# An antibody Fv against the enamine deaminase RidA

The target was RidA, an enzyme that clears reactive enamine intermediates of amino acid metabolism. The site lay mostly on its loops, where prolines, glycines and accessible backbone sat among charged side chains.

Target sequence: MPLLRKQYPDIAPAGPTYSRSVIAGNMMFISGCTARGTDSQGKSMLEQLDVTLGRLVAVAAAEGAGPGSFAKITCFVTSIADYQLDSDRLEELFATHFQEEYPANSLIEISALAEPGLDVEVEAVVILE

Starting Fv: VH: QVQLQESGPGLVKPSETLSLTCTVSGFPVDDGGWHWVRQAPGKGLEWLGVIFGGKYPYYNTPFTSRLTISVDTSKNQFSLKLSSVTAADTAVYYCARLKEETLVHWGQGTLVTVSS VL: EIVLTQSPDFQSVTPKEKVTITCRASQSVQYDLHWYQQKPDQSPKLLIKHASTLVSGIPSRFSGSGSGTDFTLTINSLEAEDAATYYCQQSQSLPYTFGQGTKLEIK

All structures and binding outcomes here were predicted computationally, and none was measured. Binder residues carry a VH or VL label, and unlabelled residues belong to RidA. Numbering is sequential along each chain and follows no antibody scheme. Each design was made from the best one so far, called the parent sequence.

## The CDR-H1 and VL loop contacts

Design 1, VH p.Asp31Ile + VL p.Gln92Phe, had far weaker predicted binding than the starting Fv. VH Asp31 had lain against Lys43 and formed a salt bridge with it. VL Gln92 had rested on Gly15 and Pro16 and hydrogen-bonded to the Ala14 backbone, while its own backbone bonded to Arg36. Both swaps replaced polar side chains with hydrophobic ones, but no reliable complex was predicted, and their effects could not be separated.

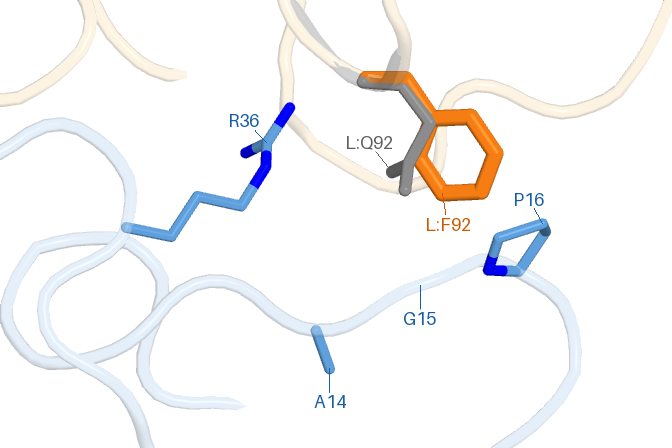
VL p.Gln92Phe is overlaid on the parent pose beside Ala14, Gly15, Pro16 and Arg36, with the old side chain gray, the new one orange and target residues blue. These views use one predicted model apiece and draw its polar contacts as dashes; the text goes by what most predictions agree on, which may be fewer bonds.

Design 2 combined VH p.Asp30Ser + VH p.Asp31Ala, and predicted binding was much weaker. VH Asp30 had only grazed Lys43, the salt-bridge partner of VH Asp31. The variant could not be placed with confidence. Possibly Lys43 was left without a polar partner, since an alanine side chain cannot accept a hydrogen bond.

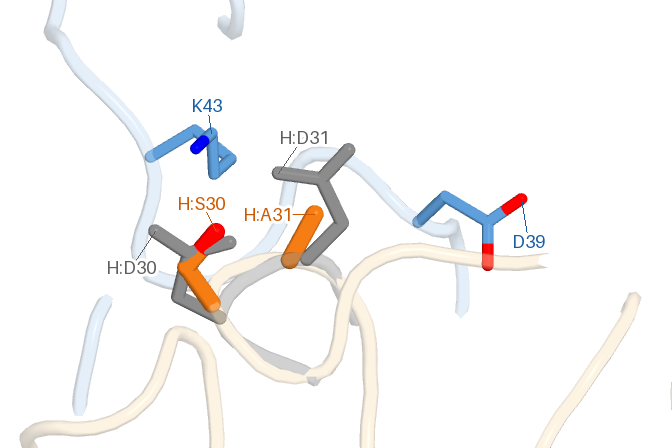
VH p.Asp30Ser + VH p.Asp31Ala are laid onto the parent pose near Asp39 and Lys43.

In design 3, VL p.Gln30Tyr alone weakened predicted binding sharply. The glutamine had lain across Gly15 and Pro16 and hydrogen-bonded to the backbone of Gly15 and Tyr18. No dependable pose emerged, so it remained an inference that a large, rigid ring fitted poorly so close to the target's main chain.

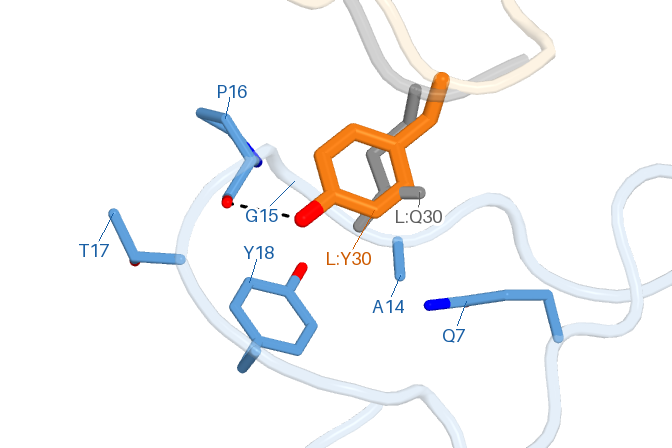
VL p.Gln30Tyr is shown with Gln7 and the target stretch from Ala14 to Tyr18.

## The Gly37 and Pro116 loops

Design 4 carried VH p.Phe52Glu and was predicted to bind far more weakly. This CDR-H2 phenylalanine had pressed against Gln41 and Pro116, joining VH Tyr56 and VH Tyr58 around the proline. Aromatic faces pair well with proline rings, whereas a carboxylate is costly to bury and might be repelled by nearby Glu115. That offered a likely explanation, although the variant gave no trustworthy complex to inspect.

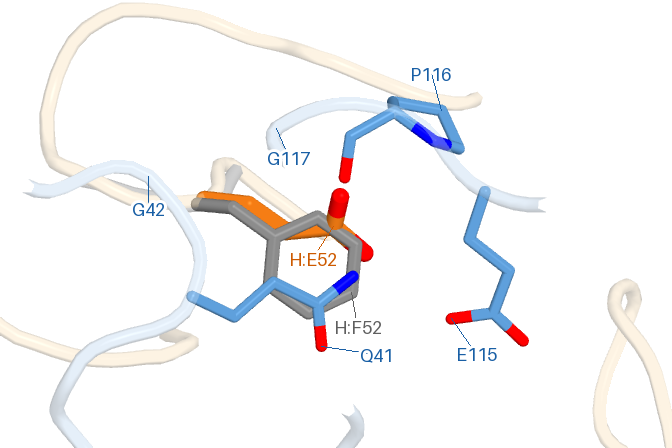
VH p.Phe52Glu is superimposed on the parent pose among Gln41, Gly42, Glu115, Pro116 and Gly117.

With VH p.Phe27Val + VH p.Arg97Gly + VL p.Asp32Glu, design 5 showed much weaker predicted binding. Asp39 had been held by contact with VH Phe27 and a salt bridge from VH Arg97, while VL Asp32 had only brushed Pro13, Ala14 and Arg36. Stripping Asp39 of these partners was a plausible cause, but the binding geometry was uncertain and no swap was tested alone.

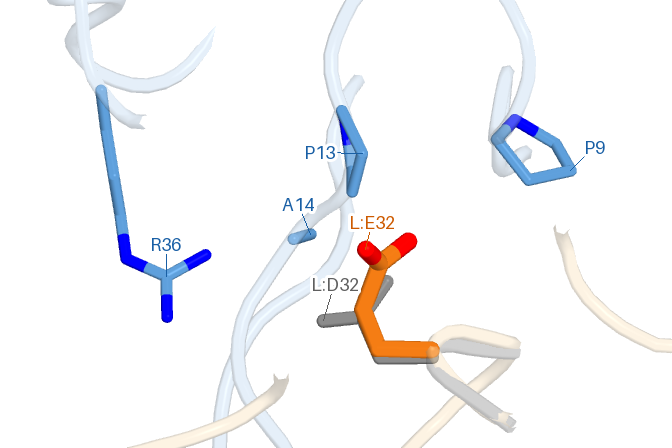
VL p.Asp32Glu is set on the parent pose near Pro9, Pro13, Ala14 and Arg36.

Design 6 made the swap VH p.Leu98Ile, which left predicted binding far weaker. The leucine, in CDR-H3, had sat against Gly37, and its isomer yielded no convincing pose. The contacts did not explain so large a change. Isoleucine branches at the beta carbon, which might have crowded the loop or altered its shape.

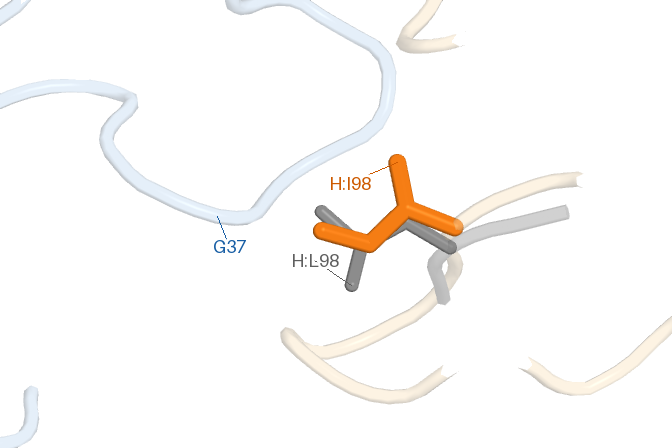
VH p.Leu98Ile appears beside Gly37.

For design 7, VL p.Ser91Lys + VL p.Leu94Gly, predicted binding was much weaker. In CDR-L3, the VL Ser91 backbone had hydrogen-bonded to Arg36, and VL Leu94 had leaned on Glu115. The new contacts could not be read reliably. Lysine may have brought an unwelcome positive charge near Arg36, while glycine removed a packing side chain and may have loosened the loop.

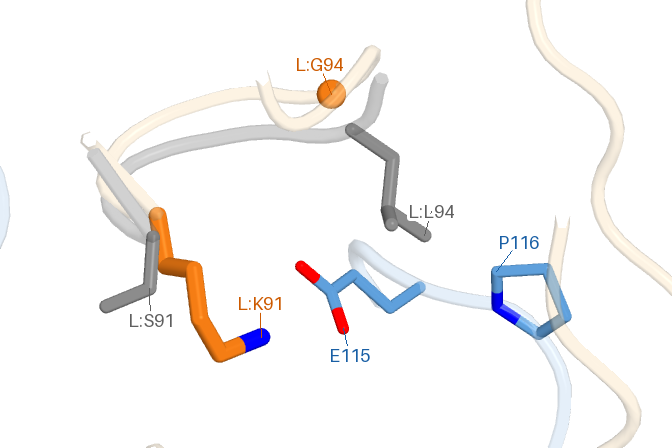
VL p.Ser91Lys + VL p.Leu94Gly are overlaid on the parent pose with Glu115 and Pro116.

## CDR-L1 and the loop around Ala14

Design 8, VH p.Asp31Ser + VL p.Gln30Leu, had stronger predicted binding than the starting Fv and became the parent sequence. VH Ser31 stayed against Lys43, with a hydrogen bond in place of the salt bridge, so a negative charge was not essential there. VL Leu30 gave up the glutamine's bonds to the target backbone and spread over Gln7, Ala14, Gly15 and Pro16.

Elsewhere, VL Ser28 came to rest on Pro16, VL Gln92 left Gly15, and VH Glu101 lost its salt bridge with Arg55. Broader nonpolar contact may have outweighed the lost polar bonds, though neither swap could be credited alone.

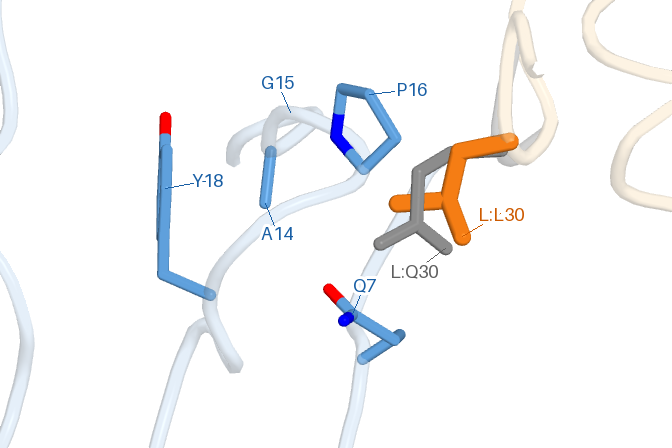
VL p.Gln30Leu is drawn with Gln7, Ala14, Gly15, Pro16 and Tyr18.

Design 9 introduced VH p.Glu100Tyr + VL p.Ser28Ile + VL p.Leu30Ser, and predicted binding was far weaker than for the new parent sequence. VH Tyr100 kept the main-chain hydrogen bond to Gly37, and VL Ile28 still touched Pro16. The clearest difference was at VL Ser30, which lost Gln7 and scarcely reached Ala14, Gly15 and Pro16. Serine was probably too small to cover that surface, although the other swaps may have contributed.

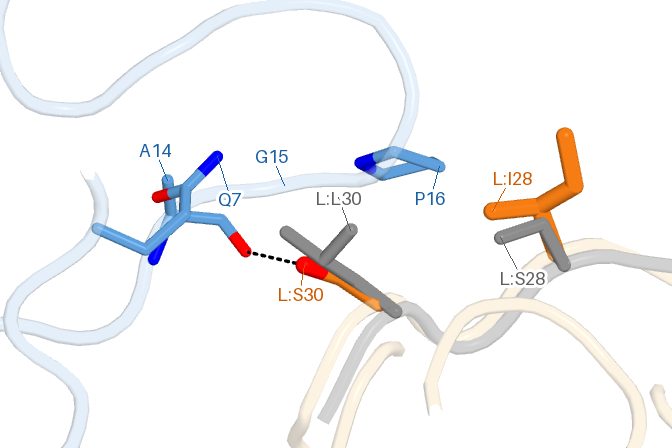
VL p.Ser28Ile + VL p.Leu30Ser are shown near Gln7, Ala14, Gly15 and Pro16.

The single swap VL p.Asp32Asn in design 10 strengthened predicted binding and was carried forward. The aspartate had made only glancing contact with Pro13, Ala14 and Arg36, whereas the asparagine hydrogen-bonded to the Ala14 backbone. These side chains are almost the same size, but the amide is neutral and can donate a hydrogen bond. The gain belonged to this swap and probably reflected a better match to the target's main chain.

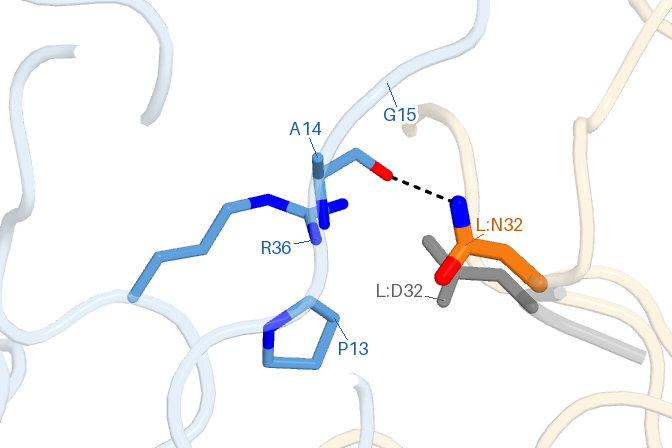
VL p.Asp32Asn is pictured with Pro13, Ala14, Gly15 and Arg36.

## Arg36 and its surroundings

Design 11, VH p.Leu98Gln + VL p.Ser91Glu + VL p.Gln92Glu, was predicted to bind more strongly, and all three swaps entered the parent sequence. VH Gln98 hydrogen-bonded to the Gly37 backbone, where leucine had simply made contact. VL Glu91 retained the backbone bond to Arg36 and added a salt bridge with it. VL Glu92 met Pro16 and Arg36 just as the glutamine had.

VL Leu94 also gained contact with Pro116, while VH Ser31 no longer packed against Lys43 but kept its hydrogen bond. The new polar bonds to Arg36 and Gly37 were plausible sources of the gain, with their shares unresolved.

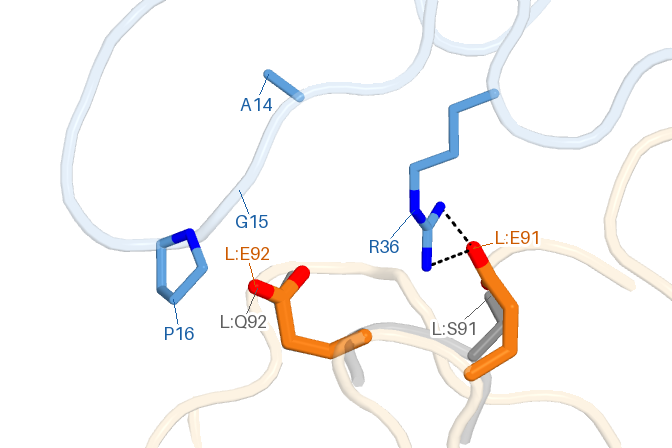
VL p.Ser91Glu + VL p.Gln92Glu appear with Ala14, Gly15, Pro16 and Arg36.

In design 12, VL p.Tyr31Thr + VL p.Glu92Phe + VL p.Tyr96Leu made predicted binding much weaker. In the parent sequence, VL Tyr31 had lain against Gln7, Pro9 and Pro13 and hydrogen-bonded to Gln7 and the Ala14 backbone. Threonine managed only a faint touch on Pro9. VL Phe92 kept its predecessor's contacts and added Gly15, VL Leu96 lost the tyrosine's marginal contact with Arg36 and Glu115, and VL Ser28 slipped off Pro16. Removing the VL Tyr31 ring looked the most costly change, but it was not isolated.

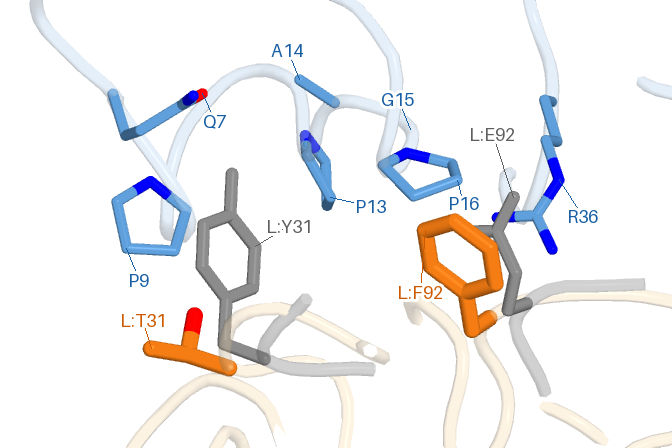
VL p.Tyr31Thr + VL p.Glu92Phe are drawn with Gln7, Pro9, Pro13 to Pro16, and Arg36.

Design 13 paired VL p.Asn32Gln + VL p.Glu91Met, giving far weaker predicted binding. The longer VL Gln32 lost the bond to Ala14 and merely skimmed Pro13 and Arg36. VL Met91 kept the backbone bond to Arg36 but could not form the salt bridge. VH Glu101 switched from Arg55 to Arg36 and left Pro13, VH Gln98 lost its bond to Gly37, and VL Tyr96 gained one to Glu115. The rearranged network apparently did not make up for the losses.

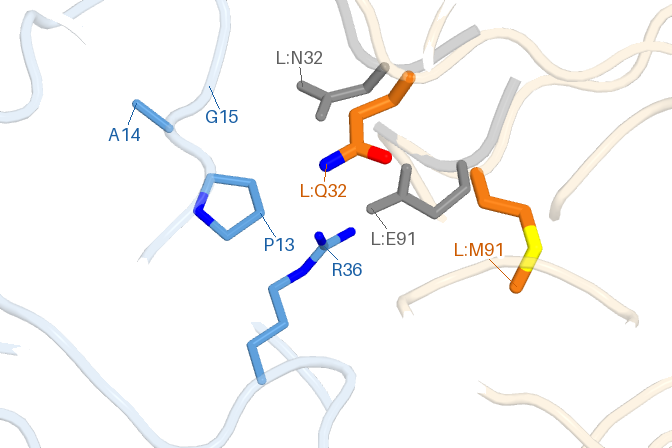
VL p.Asn32Gln + VL p.Glu91Met are shown beside Pro13, Ala14, Gly15 and Arg36.

After VH p.Arg97Lys + VL p.Leu30Ile + VL p.Asn32Thr in design 14, predicted binding was much weaker. VH Lys97 preserved the salt bridge with Asp39. VL Ile30 covered Gly15 and Pro16 but no longer Ala14, and VL Thr32 had no consistent contact with the target. VL Ser28 left Pro16, VH Glu101 replaced VL Glu91 as the salt-bridge partner of Arg36, and VL Tyr96 bonded to Glu115. A looser hold on Ala14 was a reasonable explanation, though the lysine could not be cleared of a role.

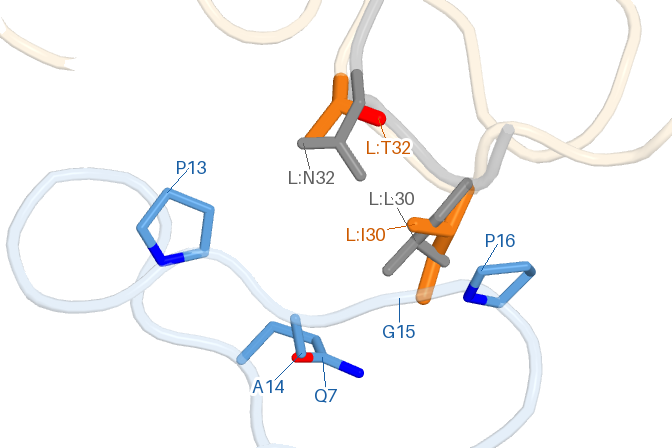
VL p.Leu30Ile + VL p.Asn32Thr are pictured with Gln7, Pro13, Ala14, Gly15 and Pro16.

## The whole interface

Design 11 was the best overall, with far stronger predicted binding than the starting Fv and a confidently modelled interface. It carried VH p.Asp31Ser + VH p.Leu98Gln + VL p.Gln30Leu + VL p.Asp32Asn + VL p.Ser91Glu + VL p.Gln92Glu.

Final Fv: VH: QVQLQESGPGLVKPSETLSLTCTVSGFPVDSGGWHWVRQAPGKGLEWLGVIFGGKYPYYNTPFTSRLTISVDTSKNQFSLKLSSVTAADTAVYYCARQKEETLVHWGQGTLVTVSS VL: EIVLTQSPDFQSVTPKEKVTITCRASQSVLYNLHWYQQKPDQSPKLLIKHASTLVSGIPSRFSGSGSGTDFTLTINSLEAEDAATYYCQQEESLPYTFGQGTKLEIK

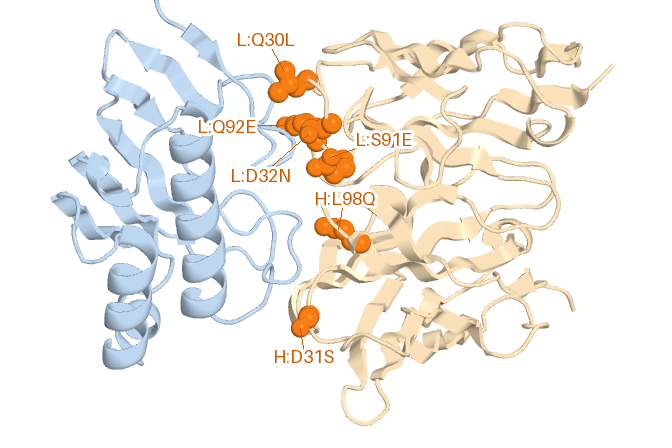
The final complex is shown with RidA pale blue, the Fv pale orange and the side chains that differ from the start as orange spheres.

Along the target stretch from Gln7 to Pro16, the predictions favored close packing combined with hydrogen bonds to the backbone. That meant leucine at VL 30, tyrosine at VL 31 and a short, neutral amide at VL 32, the only gain traced to a single swap. Around Arg36 and Gly37 they favored an acid at VL 91 and glutamine at VH 98, which arrived together with VL Glu92. VH Glu101 bound the Gly37 backbone and was again paired with Arg55 in the final model.

Asp39 was best served by VH Phe27 and the positive VH Arg97, with the VH Gly32 backbone alongside, and Lys43 by a small polar side chain at VH 31. The Pro116 region suited the aromatic VH Phe52, VH Tyr56 and VH Tyr58, together with VL Leu94.

The predictions most clearly disfavored tyrosine at VL 30, glutamate at VH 52 and isoleucine at VH 98, each tested alone. Combined swaps argued less directly against shrinking VL 30 or VL 31, lengthening or beta-branching VL 32, and placing lysine or methionine at VL 91 or phenylalanine at VL 92. On this backbone-rich site, predicted binding appeared to depend on a side chain's exact length and branching as well as its chemical class.